The target is an intracellular protease of the PfpI family from bacteria, and the sequence shown may be one domain of a larger protein.

Target sequence: MAQRILIICGDYVEDYELMVPFQALQAMGYTVDAVCPGKLAGEQVKTAIHDFEGAQTYSEKPGHNFTLNASFDHIDAANYQALLVPGGRAPEYLRLDAQVLRLVRHFADAGKPIAAICHGAQLLAAADVIRGRKVSAYPACAPEVRLAGAEYMEIAMTAAVTDGRLVTAPAWPAHPAWLAQFAAVLGAP

The site lies mainly on two helical stretches of the target. One runs from Asp15 to Met28, the other from Trp172 to Ala180. Between them they offer a mostly greasy surface (Met19, Val20, Met28, Trp172, Pro173, Pro176, Leu179), with polar groups at Asp15, Tyr16 and Gln23. Asp51, Phe52, His64, Met157 and Thr158 complete the site.

The binder is a 66-residue miniprotein that meets this surface with two helices and the loop after the second.

Starting binder sequence: MSPDQLFLRLFLLGIKKSDNREYFLEILIRFEWWLYRNGEIDSEEFGYNLGEIFEVFPEDFRDLRR

The two are predicted to dock like this:
Amino acid sequence: MAQRILIICGDYVEDYELMVPFQALQAMGYTVDAVCPGKLAGEQVKTAIHDFEGAQTYSEKPGHNFTLNASFDHIDAANYQALLVPGGRAPEYLRLDAQVLRLVRHFADAGKPIAAICHGAQLLAAADVIRGRKVSAYPACAPEVRLAGAEYMEIAMTAAVTDGRLVTAPAWPAHPAWLAQFAAVLGAP
Amino acid sequence: MSPDQLFLRLFLLGIKKSDNREYFLEILIRFEWWLYRNGEIDSEEFGYNLGEIFEVFPEDFRDLRR
């Protein structure tokens, strides 16, 4: 039976950081479901593209949007072997949802693989699952990561960090390293 | 094989049968452009990688020029 990966997202998730892992992990042979609290399979989440052009922070423009293939209220976390958390703006409010935080803690407490990228670390920090861990994230998240008890890893935008079964990266330029390291942690599909 | 080459191969294989071919071609081109502009690859690598993308989807590139 193929490994099942859950992606948790929401409106204004980073466009590439949702679609790329969704497509790439399926191409590798995993089953991938993407869910958003309050939405059903077939509904869209709005997305935004973040560009890293050398200013003090990223710029943002409308993305392509994304059609969900699963319903948040219909999933059972026990049926998933791993969690993936894209970045963008969605984590800033997803981290306020107690049901979402309980979902994240399920994967962490069960010792299941977790991938997070960019602002996805904000969700992990709010769930209190990164204490004592080595974590990368979008650089502006470093204070939040440290306040949650993690060691923020300052790495190249194209690199990723694996700490046990937690795989993190700063932004979509890191997709190759991040997904390669996550696939290594996941093992065979 | 480097992570960058593995990533490119996986996307090219997955894209061939996707309803979202133009979208994924955009992602690949923007990724290679970001690498080049930020000094991660030189102009020869950039040209080579774009050539690999173009060889898989030559008809799609003609449409994208519009």
């Amino acid at each position: 039976m193929a490994q099942r990966i859950l992606i948790i997202c929401g409106d204004y998730v980073e466009d590439y950081e949702l679609m790329v892992p969704f497509q790439a992990l399926q191409a590798m042979g995993y089953t991938v479901d993407a869910v958003c609290p309050g939405k059903l399979a077939g509904e869209q989440v709005k997305t935004a593209i973040h560009d890293f052009e050398g200013a003090q922070t990223y710029s943002e423009k409308p993305g392509h949007n994304f059609t969900l293939n699963a319903s948040f209220d219909h999933i059972d976390a026990a049926n998933y072997q791993a969690l993936l958390v894209p970045g963008g703006r969605a984590p800033e409010y997803l981290r306020l949802d107690a049901q979402v935080l309980r979902l994240v803690r399920h994967f962490a407490d069960a010792g299941k693989p977790i991938a997070a990228i960019c602002h996805g670390a904000q969700l992990l920090a709010a769930a209190d699952v990164i204490r004592g861990r080595k974590v990368s994230a979008y650089p502006a998240c470093a204070p939040e990561v440290r306040l949650a008890g993690a060691e923020y890893m300052e790495i190249a935008m194209t690199a990723a960090v694996t700490d046990g079964r937690l795989v993190t990266a700063p932004a979509w330029p890191a997709h190759p390293a991040w997904l390669a390291q996550f696939a290594a942690v996941l093992g065979a599909p | 094989m480097s992570p960058d080459q593995l990533f490119l191969r996986l996307f090219l294989l997955g894209i061939k049968k996707s309803d979202n071919r133009e979208y994924f071609l955009e992602i690949l081109i923007r990724f290679e452009w970001w690498l080049y502009r930020n000094g991660e690859i030189d102009s020869e690598e950039f040209g080579y990688n774009l050539g690999e993308i173009f060889e898989v989807f030559p008809e799609d590139f003609r449409d994208l020029r519009r």

In the starting model, binder residues Phe7, Leu10 and Phe11 on helix 1 and Phe24, Ile27, Phe31 and Trp34 on helix 2 supplied most of the greasy contact, while Tyr23 and Arg30 added hydrogen bonds. Structures and outcomes here are all computed: each result is a forecast shift in binding, not one observed in an experiment. Each design below was compared with the parent sequence, meaning the best design up to that point.

The first design carried one change, P3D, near the start of helix 1. The predicted effect was neutral, and the parent sequence stayed as it was. Pro3 had rested against the target's Pro176. Asp3 made only light contact with Pro176, Ala177 and Ala180. A small greasy contact was exchanged for a few weak ones, which may be why little changed.

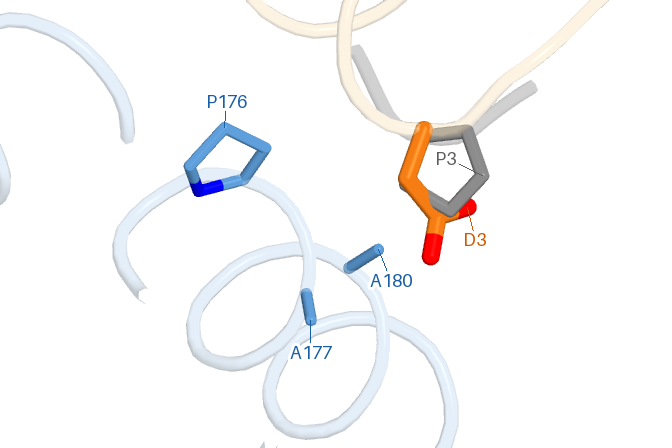
Close-up of P3D, with the old side chain in gray, the new one in orange and target residues Pro176, Ala177 and Ala180 in blue. Throughout, dashed lines are the polar contacts of just the one model drawn; the text counts only contacts that most of the models share.

The second design combined Y23H and F31Q, both on helix 2. The predicted effect was positive, and both changes entered the parent sequence. Tyr23 had bonded to the target's Asp15 and touched Met19 and His64; His23 kept all of this and added a hydrogen bond to His64. Phe31 had lain against Trp172, Pro173 and Pro176, whereas Gln31 touched only Pro173 but hydrogen-bonded to its backbone. The added polar contacts probably helped, though the two changes cannot be credited separately.

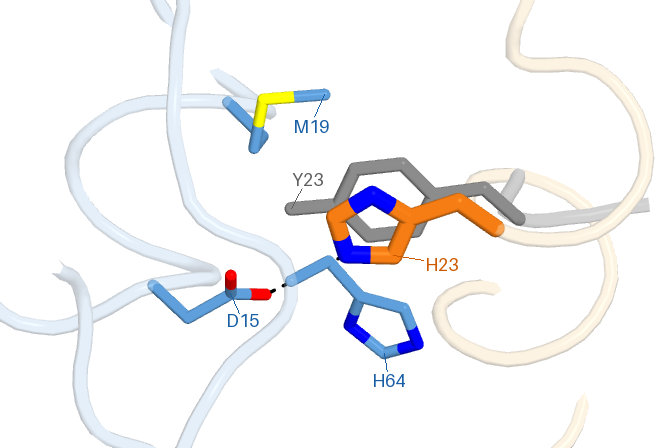
Close-up of Y23H beside target residues Asp15, Met19 and His64.

The next design changed only helix 2's Trp34, as W34Y. It was expected to be a far weaker binder, and the parent sequence was kept. Trp34 had hydrogen-bonded to the backbone of the target's Phe52 and nestled among Met157, Trp172 and Pro173. With Tyr34 the model no longer settled on a trustworthy docked arrangement, so no new contacts can be read. Tyrosine's smaller ring system probably filled this greasy spot less well.

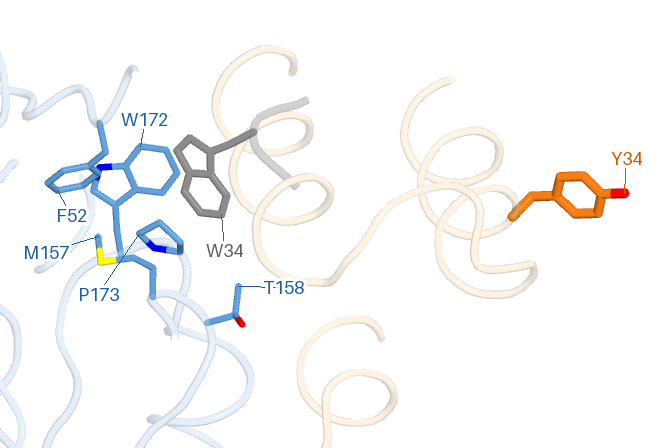
Close-up of W34Y, laid onto the earlier design's pose, with target residues Phe52, Met157, Thr158, Trp172 and Pro173.

H23Y, W34Y and F61I were then made together. The predicted effect was strongly negative, so none was carried forward. Again no reliable placement emerged. W34Y had already failed alone, and its presence may be enough to account for this result. Tyr23 had been part of the starting design, and Phe61, in a loop, had made no steady contact with the target, so this design says little about either position.

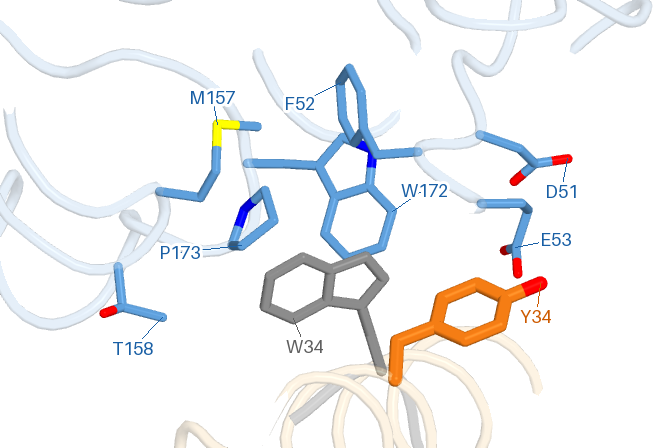
Close-up of W34Y, laid onto the earlier design's pose, with target residues Asp51, Phe52, Glu53, Met157, Thr158, Trp172 and Pro173.

Another design paired H23Q with F24S, neighbors on helix 2. It was predicted to bind much more weakly, and the parent sequence did not change. His23 had served Asp15, His64 and Met19 on the target; Phe24 had covered Met19 and Gln23. The variant gave no dependable pose to compare. Serine is small and polar, so losing the phenylalanine ring beside Met19 is a plausible cause, but the pair was never separated.

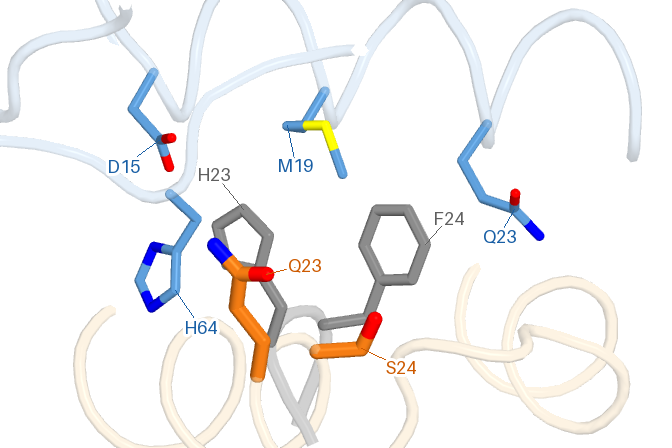
Close-up of H23Q and F24S, laid onto the earlier design's pose, with target residues Asp15, Met19, Gln23 and His64.

On helix 1, L6W was tested alone. The predicted effect was positive, and Trp6 joined the parent sequence. Leu6 had made no steady contact with the target, while Trp6 reached Met28, Leu179 and Ala180. Nearby, Leu10 gained contact with Ala27, and Trp34 with Thr158. The likely reason is size: a large aromatic side chain covered greasy surface that leucine had left open.

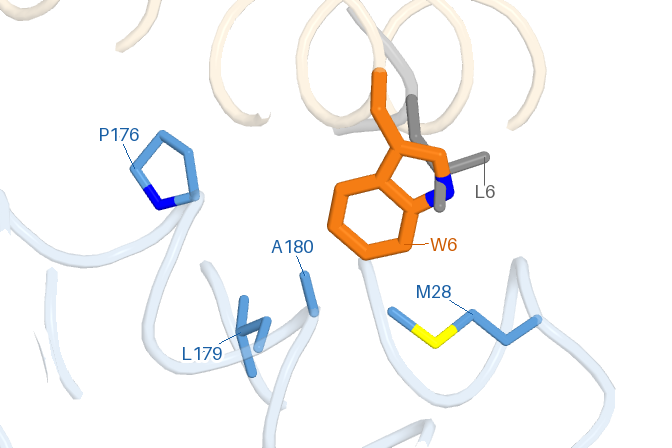
Close-up of L6W with target residues Met28, Pro176, Leu179 and Ala180.

The following design joined L13K on helix 1 to R30H on helix 2. It was expected to be a stronger binder, and both changes were kept. Residue 13 had no steady target contact before or after. Arg30 had bonded to the target's Tyr16 and paired with the negative Asp51, but sat near the positive Lys61. His30 hydrogen-bonded to both Tyr16 and Asp51 and still touched Trp172. Less repulsion from Lys61 may have helped, although L13K was not tested apart.

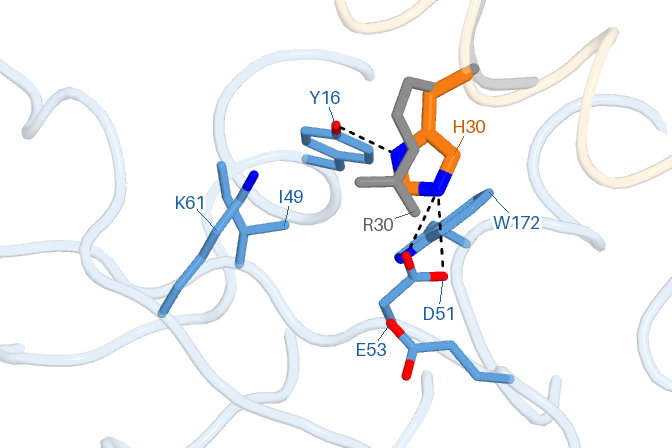
Close-up of R30H with target residues Tyr16, Ile49, Asp51, Glu53, Lys61 and Trp172.

P3D was made again, now in the altered parent sequence. This time the predicted effect was positive, and Asp3 was carried forward. Pro3 had touched Pro176 alone, while Asp3 lay firmly against both Pro176 and Ala177. That fuller contact may account for the gain, but it is modest, and the contacts do not fully show why the same change had been neutral earlier.

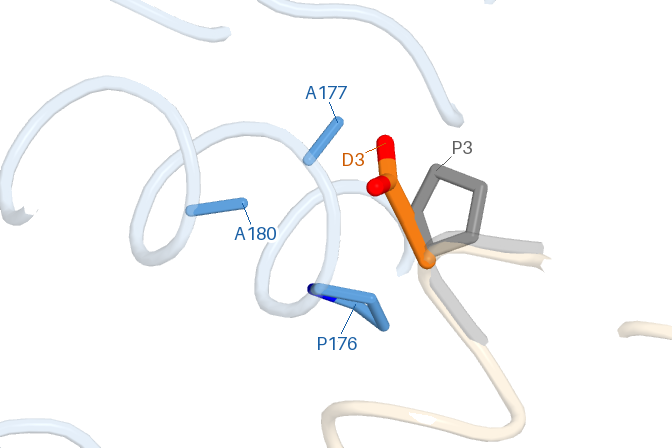
Close-up of P3D in the later parent sequence, with target residues Pro176, Ala177 and Ala180.

W6F, F24T and H30V came together in the next design. The predicted effect was strongly negative, and all three were dropped. The model offered no believable docking. Before the changes, Trp6 had covered Met28, Leu179 and Ala180, Phe24 had covered Met19 and Gln23, and His30 had bonded to Tyr16 and Asp51. Valine cannot form side-chain hydrogen bonds, so the loss at position 30 may have contributed, but the blame cannot be divided.

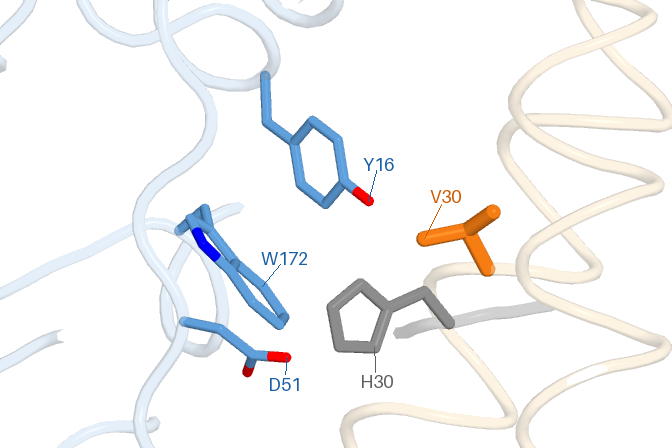
Close-up of H30V, laid onto the earlier design's pose, with target residues Tyr16, Asp51 and Trp172.

W34Y was also repeated alone in the newer parent sequence. It was again expected to be a much weaker binder, and Trp34 stayed. The tryptophan's contacts were those it had held before: the backbone of Phe52, plus Met157, Trp172 and Pro173. Once more the tyrosine version gave no convincing pose. The improvements made elsewhere had not removed the apparent need for the larger aromatic side chain.

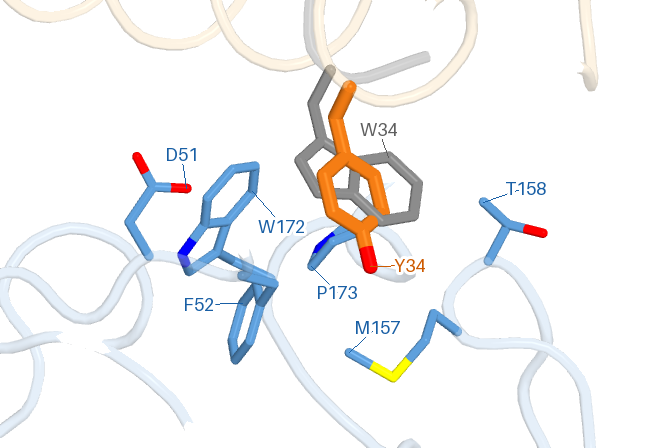
Close-up of W34Y, laid onto the earlier design's pose, with target residues Asp51, Phe52, Met157, Thr158, Trp172 and Pro173.

I27H, in the middle of helix 2, was the next single change. The predicted effect was strongly negative, and the parent sequence kept Ile27. Here the binder still docked: His27 touched Tyr16 and Val20, as Ile27 had, and Met19 as well, while Asn20 of the binder lost its contact with Met19. Contact alone therefore does not explain the drop. A likely reason is polarity, since histidine suits greasy neighbors less well than isoleucine.

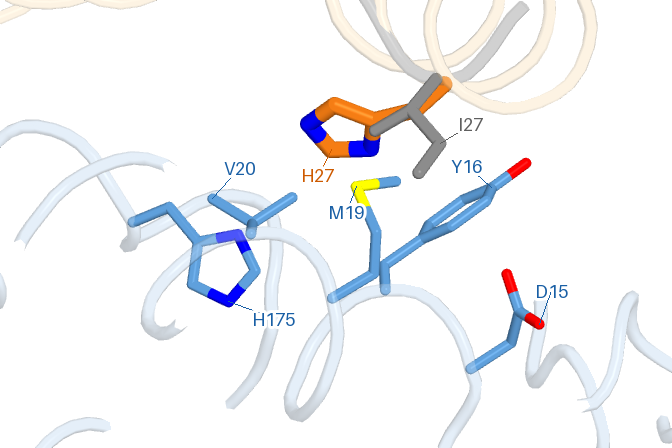
Close-up of I27H with target residues Asp15, Tyr16, Met19, Val20 and His175.

D3E, F7Y and E40H were combined in another design. It was predicted to be a weaker binder, and none of the three was retained. Glu3 lost Pro176 and kept Ala177. Tyr7 held Val20, Pro176 and Leu179 and added His175; His40 still touched Thr158. Elsewhere, Ile15 lost Gln23 and Trp34 lost Met157. Tyrosine's added polar group may have fitted poorly among greasy residues, but no single change can be blamed.

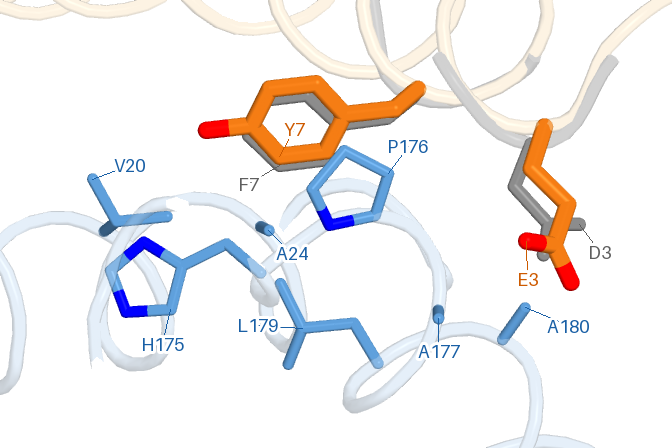
Close-up of F7Y and D3E with target residues Val20, Ala24, His175, Pro176, Ala177, Leu179 and Ala180.

K17R and P58A, both in loops, were tried together. The predicted effect was negative, and the parent sequence stood. Neither position had a steady target contact before or after, and K17R kept the positive charge. The one recorded loss was Ile15's contact with Gln23. The contacts do not explain the result further.

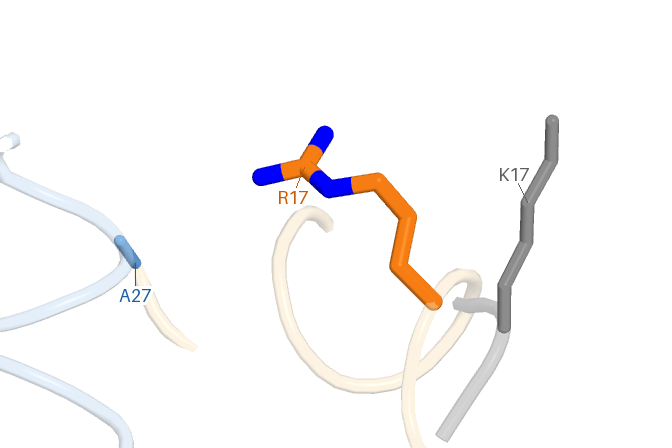
Close-up of K17R with target residue Ala27.

The next design brought together D4L and L10I on helix 1 and L35F on helix 2. It was expected to be a stronger binder, and all three changes were adopted. Leu4 grazed Pro176 just as Asp4 had. Ile10 kept Met28 but gave up Ala27. Phe35 made firm contact with Thr158 and Pro173, where Leu35 had only brushed Thr158, while Gln31 lost its contact with Trp172 and its bond to the backbone of Pro173. Phe35's larger greasy surface is a plausible source of the gain, though the three were not separated.

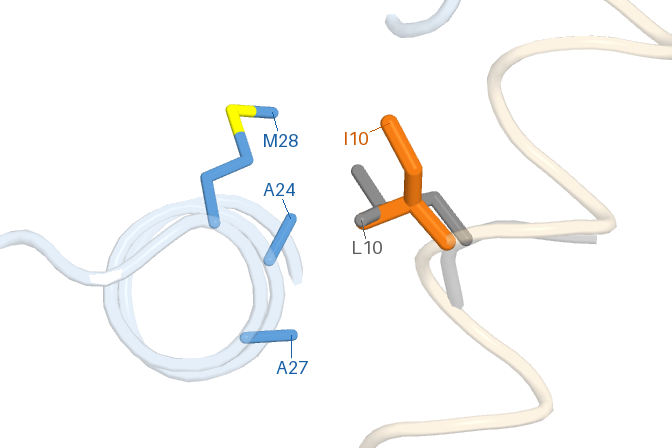
Close-up of L10I with target residues Ala24, Ala27 and Met28.

F11L on helix 1 and E40I in the loop formed another pair. The predicted effect was negative, and neither was kept. Leu11 still touched Val20 and Ala24 but lost Gln23, and Ile40 held on to Thr158. Several neighbors gained contacts, while Trp34 lost Met157. Leucine's smaller, ringless side chain may have covered the surface less well, but E40I could also have contributed.

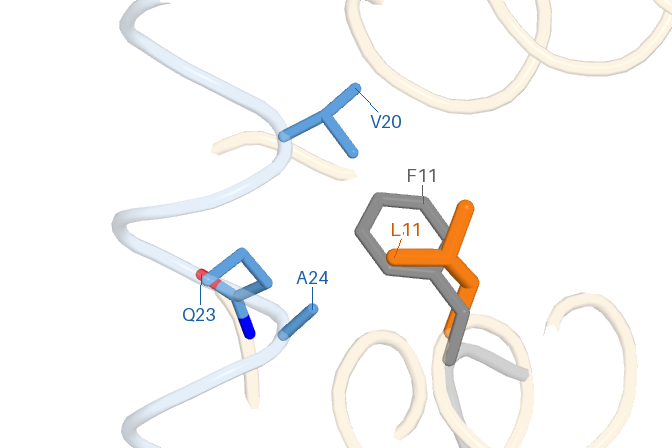
Close-up of F11L with target residues Val20, Gln23 and Ala24.

The best design overall was therefore the one that had taken up D4L, L10I and L35F. Together with P3D, L6W, L13K, Y23H, R30H and F31Q, they made it a far stronger predicted binder than the starting design.

Final binder sequence: MSDLQWFLRIFLKGIKKSDNREHFLEILIHQEWWFYRNGEIDSEEFGYNLGEIFEVFPEDFRDLRR

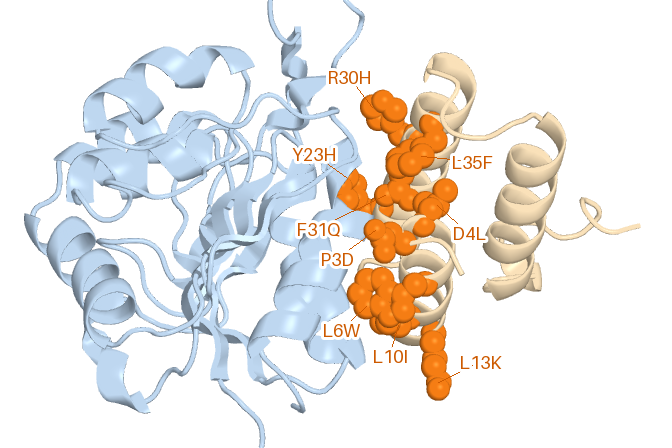
The whole final complex, with the target in pale blue, the binder in pale orange and the side chains that differ from the start as orange spheres.

For this target, the predictions favored a broad greasy face with polar groups at chosen points. The clearest demand was at position 34, where tryptophan served Phe52's backbone, Met157, Trp172 and Pro173, and tyrosine failed every time. Position 27 called for a greasy side chain such as isoleucine against Tyr16 and Val20; histidine there was strongly disfavored. At position 6, tryptophan was favored over leucine for covering Met28, Leu179 and Ala180.

Other lessons are less certain because changes came together. Phenylalanine looked best kept at positions 7, 11 and 24, and it was part of a gain at position 35. Histidine appeared to suit positions 23 and 30, near Asp15 and His64 and near Tyr16 and Asp51 respectively. Aspartate at position 3 ranged from neutral to helpful, depending on the rest of the sequence. The predictions advise against shrinking Trp34, placing a polar side chain at position 27, or assuming that a residue without target contact can be changed freely.